The target is a bacterial proline racemase.

Target sequence: MRWKRMLQVVECHAEGEMGKVIVGGVGPVPGETMFDKKLHLERHMDDIRKMVLFEPRGAPWHNANIILPSNNPAAAMGYVILESTEYPAMSGSNTMCVATVLLETGILPMQEPVTELTLEAPAGLIRVRCECSNGKVTASNL

Starting binder sequence: MKIEIEKNEYGYIYIYETDDDGNFYFDKNQYLVIELDDEDKDEELDDDFREELRELGLKIFPQQ

A model of the two together, with the target as the first chain:
């Protein structure tokens, strides 16, 4: 069996919506901005969206997010949002899931009682304030 | 903890955790999803390959 791709996915909910986060396996994505990277994923790498949104671990109402390095020095990390039929430029629930997963998995350092992150979405920079206790994100505000 | 392996109708292979009764964990679950090369995606999962994938899951997922 020859492998083409393996993704590592962390499931997360925010505001009652599933916003899973792909934390590994995508690799480099061409594009200067997250918006440019979103276009590349949509045009050339759309199988990733299907891998995480199809059964048995996906459903039509699920969302997914790809974690990617940002070229913007003001951002700690970037992300691209995947939905059943589109790649939205911004989503509040998905941003909350991305911030939660980045902190709780240790991809970005957690500061208690509050961590502030700047993330790059395809729509631009988004500031997130996370309340943190005992290694968990307990609340977040955009 | 148990490692479950499931191939869907598109040939994607999912590797994920369940409890000892096979129930899906509720909070912050993680999984791996594998896309095989186009030439291999329609092949059935034999027992040797299933065991390789199970061993991978045991190495990747945290032990309790």
């Amino acid at each position: 069996m020859r492998w083409k791709r393996m993704l590592q996915v962390v499931e997360c909910h925010a505001e009652g919506e599933m916003g899973k986060v792909i934390v590994g396996g995508v690799g480099p994505v061409p594009g200067e901005t997250m918006f440019d990277k979103k276009l590349h994923l949509e045009r050339h790498m759309d199988d990733i969206r299907k891998m995480v949104l199809f059964e048995p671990r996906g459903a039509p109402w699920h969302n997914a997010n790809i974690i990617l390095p940002s070229n913007n020095p003001a951002a700690a990390m970037g992300y691209v949002i995947l939905e059943s039929t589109e790649y939205p430029a911004m989503s509040g629930s998905n941003t909350m899931c991305v911030a939660t997963v980045l902190l709780e998995t240790g991809i970005l350092p957690m500061q208690e009682p509050v961590t502030e992150l700047t993330l790059e979405a395809p729509a631009g920079l988004i500031r997130v304030r996370c309340e943190c206790s005992n290694g968990k994100v307990t609340a977040s505000n955009l | 903890m148990k490692i479950e392996i499931e191939k869907n109708e598109y040939g994607y292979i999912y590797i994920y955790e369940t409890d000892d009764d096979g129930n899906f964990y509720f909070d912050k679950n993680q999984y791996l999803v594998i896309e095989l090369d186009d030439e291999d995606k329609d092949e059935e999962l034999d027992d040797d390959f299933r065991e390789e994938l199970r061993e991978l899951g045991l190495k990747i997922f945290p032990q309790q």

Every structure and binding outcome described here is a computational prediction, not a measurement.

## Trial 1: D40Y

The binder's D40, in a loop, rests against the target's M1 and hydrogen bonds to the backbone of its R2. When D40Y is applied, predicted binding stays about the same, so the starting design remains the template, the best design so far.

The tyrosine gives up both contacts and lies against R2 instead, while binder F26 picks up target M18 and H62. The gains and losses may simply cancel.

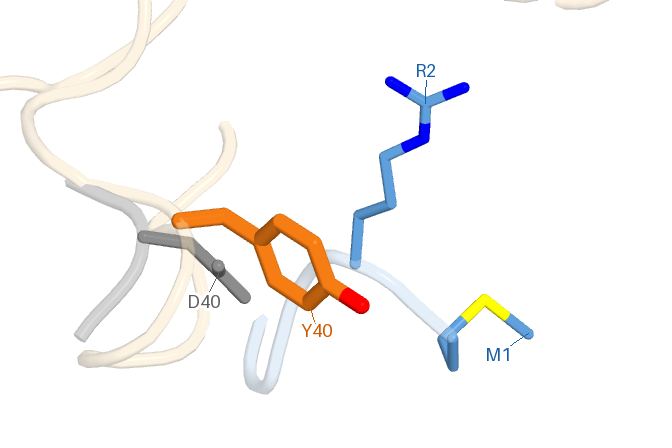
D40Y beside target M1 and R2, with the old side chain in gray, the new one in orange and target residues in blue. Throughout, dashed lines are the polar contacts of just the one model drawn; some don't hold up in repeat predictions, and the text doesn't count them.

## Trial 2: Y31M

Y31 sits in the binder's third strand, pairing backbone to backbone with target V9 while its ring touches target V9, E11 and R57. Y31M appears in the model to have no real effect on binding, and the template stays.

Methionine keeps the backbone bond and still reaches V9 and R57, which may be enough here. The E11 contact goes, as do those of binder Q30 with target V10 and binder V33 with target L7.

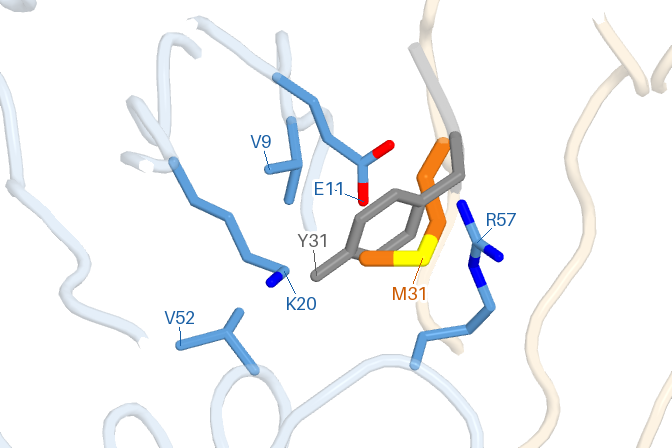
Y31M with target V9, E11, K20, V52 and R57.

## Trial 3: L53Y

L53, on the binder's helix, leans on the target's W3. Following L53Y, the target is expected to be bound about as well as by the template, so the mutation is not kept.

Tyrosine preserves the packing and adds a hydrogen bond to W3. An exposed hydrogen bond often gains little over bonding to water, which could explain the tie.

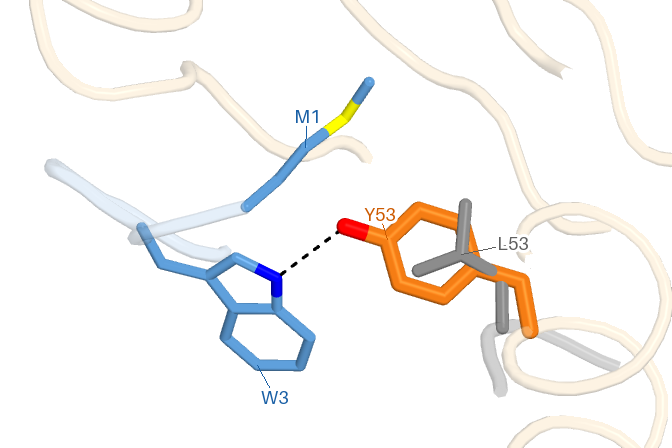
L53Y near target M1 and W3.

## Trial 4: F24I/I34K/L36F

The binder's loop residue F24 touches target R57. In its third strand, I34 meets target W3 and M6, and L36 meets target M1 and W3. The predicted outcome of F24I/I34K/L36F is a large loss of affinity, and the template is unchanged.

The model cannot place this binder with confidence, so there are no new contacts to read. Lysine's charge may suit the greasy W3 and M6 patch poorly, but none of the three mutations is tested alone.

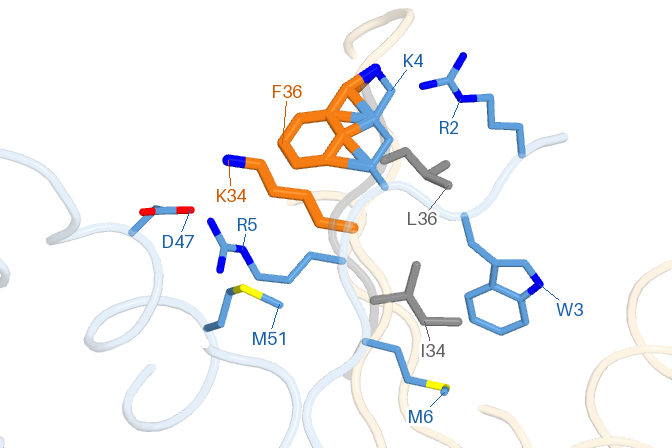
I34K and L36F with target R2, W3, K4, R5, M6, D47 and M51.

## Trial 5: Q30A

Q30, in the binder's third strand, hydrogen bonds to target Q8 and touches target V10. Compared with the template, the Q30A variant is predicted to bind worse and is set aside.

Alanine still touches V10 but has no polar group to offer Q8. That missing bond is the likely cost, and new contacts from binder F26 to target E11, M18 and H62 do not make up for it.

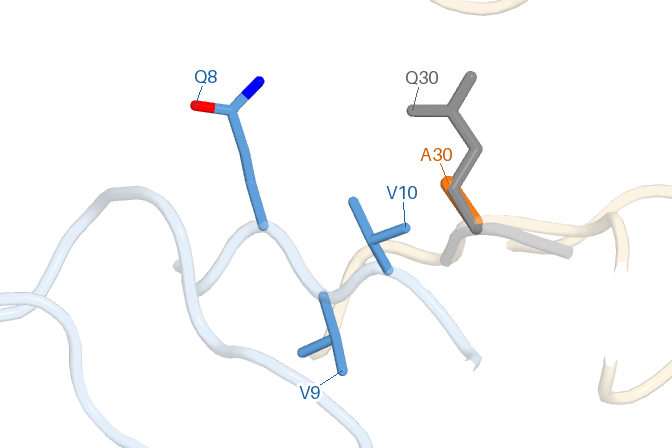
Q30A opposite target Q8, V9 and V10.

## Trial 6: E6K/N29Q/D40Y

E6, in the binder's first strand, touches target P56, and N29, in the third, pairs with the backbone of target E11. Binder D40 contacts target M1 and R2. Under E6K/N29Q/D40Y, predicted affinity moves upward, and this variant becomes the template.

K6 and Q29 keep their predecessors' contacts, and Y40 lies against R2. Binder K28 gains a backbone bond to E11, and binder F26 reaches target M18 and H62. Meanwhile, binder L36 and E43 leave M1, and binder D37 stops packing against R2.

Extended strand pairing may explain the gain. D40Y alone was neutral, so the other mutations probably matter, but their shares cannot be separated.

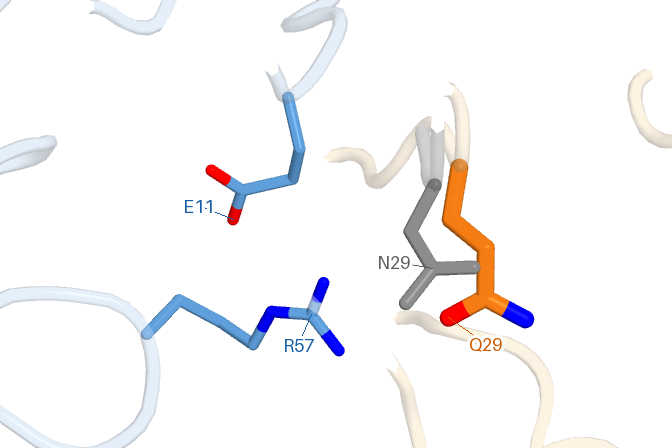
N29Q with target E11 and R57.

## Trial 7: L56E

In the new template, L56 on the binder's helix touches target M6. When L56E is applied, binding is predicted to strengthen, and the mutation joins the template.

Glutamate touches both target W3 and M6, and binder E43 forms a salt bridge with target R2. The carbon stem of glutamate can still pack, and its charge may suit a target segment that carries R2, K4 and R5. E56 makes no salt bridge itself, so any electrostatic benefit would be indirect.

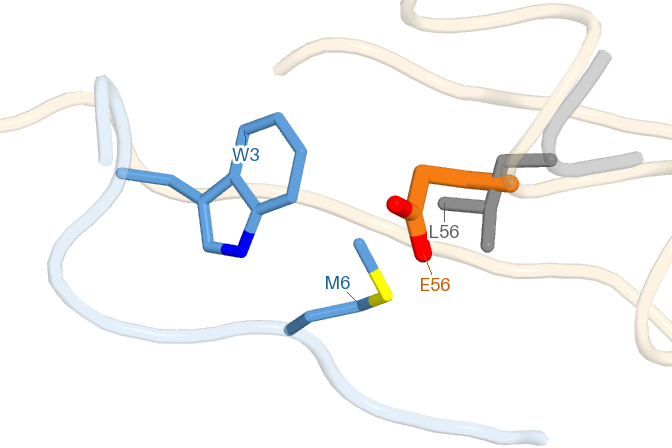
L56E beside target W3 and M6.

## Trial 8: L53Y

The binder's L53 now only grazes target W3. In this setting, L53Y appears to impair predicted binding severely, and leucine stays.

Tyrosine packs against W3, without the hydrogen bond seen in trial 3. Binder D38 and E43 lose their salt bridges to target K4 and R2, respectively, and binder E56 loses target M6. The larger ring probably disturbs an arrangement that the earlier template lacked. A mutation tolerated in one design can be costly in a close relative.

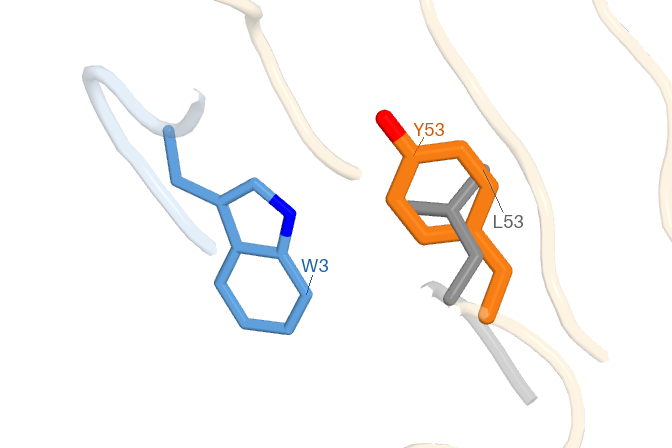
L53Y next to target W3.

## Trial 9: K28L

K28, at the start of the binder's third strand, makes a backbone bond with target E11 and a salt bridge with E104 on a target helix. Following K28L, the target is expected to be bound less well than by the template, which keeps its lysine.

Leucine retains the backbone bond and touches target V10, C12 and E104, while binder D27 stops packing against target H13. The added nonpolar contact seems a poor trade for a charge pair.

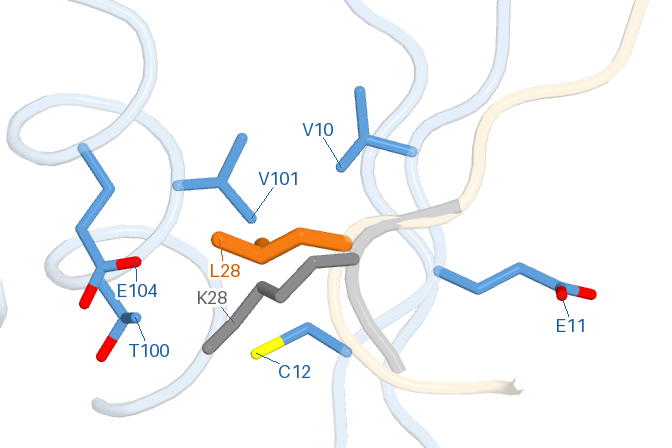
K28L among target V10, E11, C12, T100, V101 and E104.

## Trial 10: Y31M

The binder's Y31 still pairs with target V9, and its ring now touches target K20 as well as V9, E11 and R57. The predicted outcome of Y31M is a loss of affinity, so tyrosine stays.

Methionine holds the backbone bond, V9 and R57 but misses E11 and K20, and binder V33 slips off target L7. The ring has more contacts to lose in this template, which may be why a once neutral swap now has a cost.

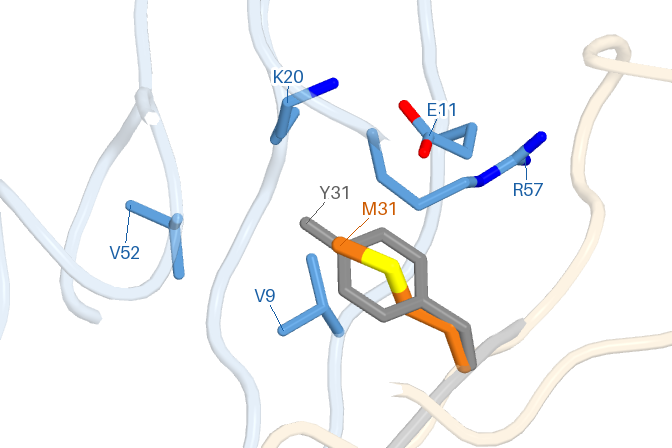
Y31M with target V9, E11, K20, V52 and R57.

## Trial 11: K28P

The binder's K28 holds target E11 through its backbone and target E104 through its charge. The K28P variant is predicted to bind worse than the template and is not carried forward.

Proline makes no lasting contact with the target. It has neither a charge nor a backbone NH, and its ring fits poorly in most strands. Binder Q29 gains a contact with E11, but binder D27 loses its packing and a hydrogen bond with target H13. Both replacements for K28 forfeit the salt bridge and loosen D27, a plausible shared cause.

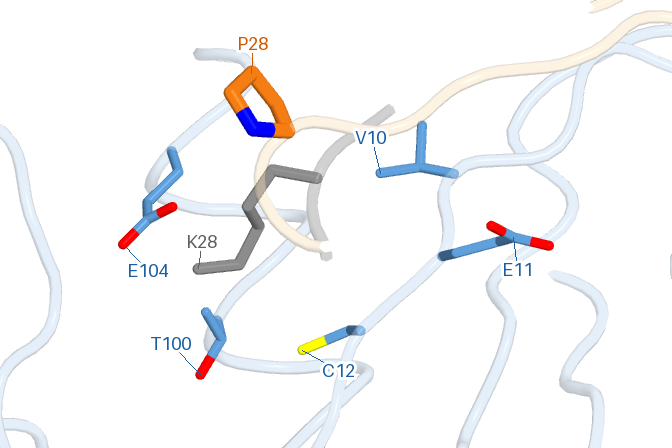
K28P near target V10, E11, C12, T100 and E104.

## Trial 12: E43K

E43, in a binder loop, forms a salt bridge with target R2. Under E43K, computed affinity moves downward, and the template keeps its glutamate.

Lysine finds no stable partner, as might be expected of a positive charge near arginine. Binder D46 takes over the pairing with R2, binder F49 touches target W3, and binder Y14 bonds to the backbone of target F54. These adjustments apparently fail to offset the charge reversal.

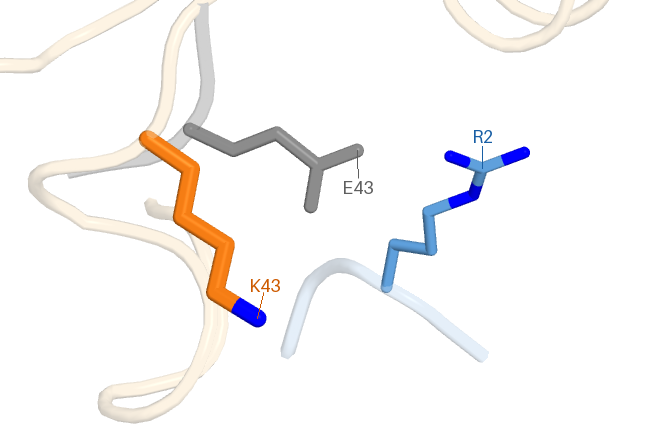
E43K with target R2.

## Trial 13: E35K

E35, in the binder's third strand, makes backbone bonds and salt bridges with target K4 and R5 and packs against target K4 and M51. It also sits near the like charge of target D47. When E35K is applied, predicted binding remains about the same, and the template stands.

Lysine keeps the backbone bonds and packing, gains a salt bridge with D47, and now faces a like charge in K4. With both signs nearby on the target, either side chain probably meets a mix of attraction and repulsion.

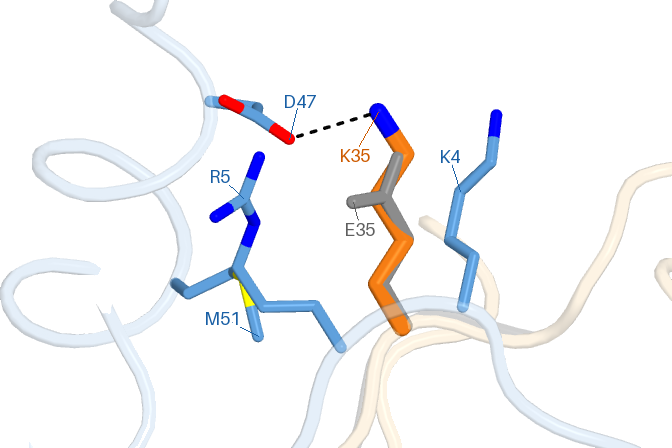
E35K among target K4, R5, D47 and M51.

## Trial 14: N8D/K28L/Y31M

N8, in the binder's first strand, hydrogen bonds to the backbone of target E55. Binder K28 engages target E11 and E104, and binder Y31 touches target V9, E11, K20 and R57. N8D/K28L/Y31M appears in the model to impair binding greatly and is dropped.

D8 loses the hydrogen bond and merely brushes target F54. L28 trades its backbone bond and salt bridge for nonpolar contacts, and M31 misses K20 and R57. Binder Y14 and Y16 also leave R57, gaining contacts with target F54 and P56, respectively. K28L and Y31M each weakened predicted binding to this target when made alone on this template, so their costs may add up. The share due to N8D is unknown.

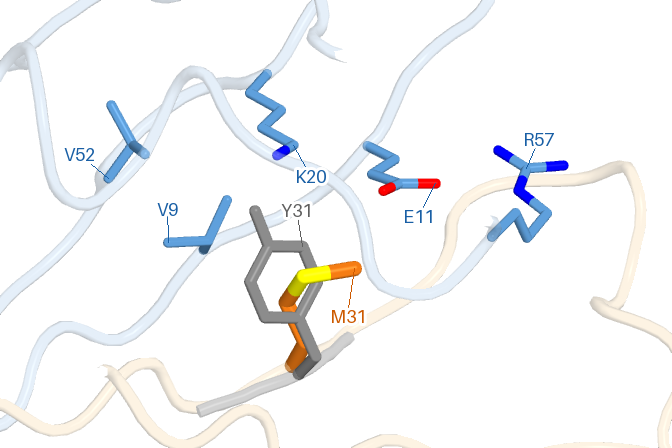
Y31M, one of this trial's mutations, with target V9, E11, K20, V52 and R57.

## Trial 15: Y31M/E43I/L53Y

The binder's Y31 spans target V9, E11, K20 and R57, its E43 pairs with target R2, and its L53 just reaches target W3. Following Y31M/E43I/L53Y, the target is expected to be bound far worse than by the template, which is retained.

M31 loses E11 and K20, I43 has no consistent target contact, and Y53 hardly meets W3. Binder L32, V33 and E56 lose target M6, L7 and W3, respectively. L53Y alone caused a large predicted drop on this template and Y31M a plain one, so the result says little about E43I itself.

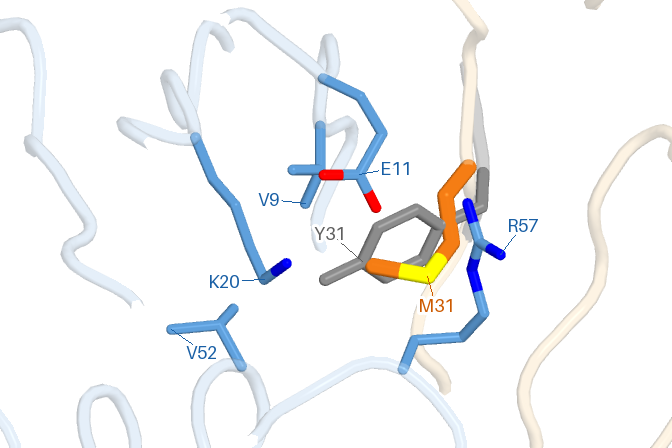
Y31M, as part of this combination, with target V9, E11, K20, V52 and R57.

## Trial 16: L32M

L32, midway along the binder's third strand, rests against target M6 and Q8. The predicted outcome of L32M is a loss of affinity, and leucine is kept.

Methionine keeps M6 but loses Q8, while binder F26 gains target R57. Branched leucine may fill this spot better than a slender, flexible chain.

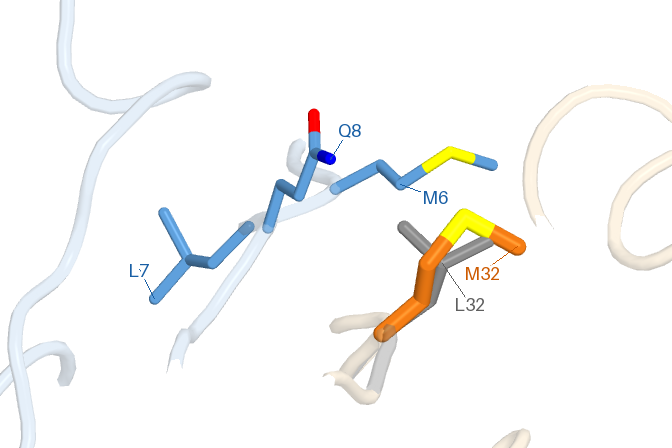
L32M opposite target M6, L7 and Q8.

## What the target wants

The best design is the template from trial 7, carrying E6K/N29Q/D40Y/L56E. It is predicted to bind far better than the starting design, with a confidently modelled interface.

Final binder sequence: MKIEIKKNEYGYIYIYETDDDGNFYFDKQQYLVIELDDEYKDEELDDDFREELREEGLKIFPQQ

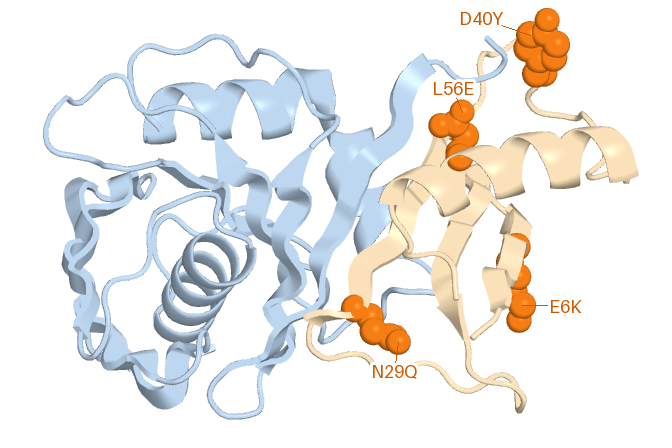
The whole final complex, with the target in pale blue, the binder in pale orange and side chains that differ from the start as orange spheres.

The predictions favor a binder strand that pairs with the target's backbone from R2 to E11, using binder positions 28, 29, 31, 33, 35 and 37. Along it, they prefer lysine at 28 for target E104, glutamine at 30 for target Q8, tyrosine at 31 for target V9, E11, K20 and R57, and leucine at 32 for target M6 and Q8. Position 35 accepts either glutamate or lysine.

Near the target's basic first residues, the models favor acidic binder side chains, with E43 pairing with R2 and E56 lying against W3 and M6. Binder Y10, Y12, Y14, Y16 and F24 cover parts of the target from K50 to R57, and binder I34 covers W3 and M6, though none is tested individually.

On the final design, the predictions argue against leucine or proline at binder position 28, methionine at 31 or 32, a positive charge at 43 and, most strongly among single mutations, a bulky tyrosine at 53.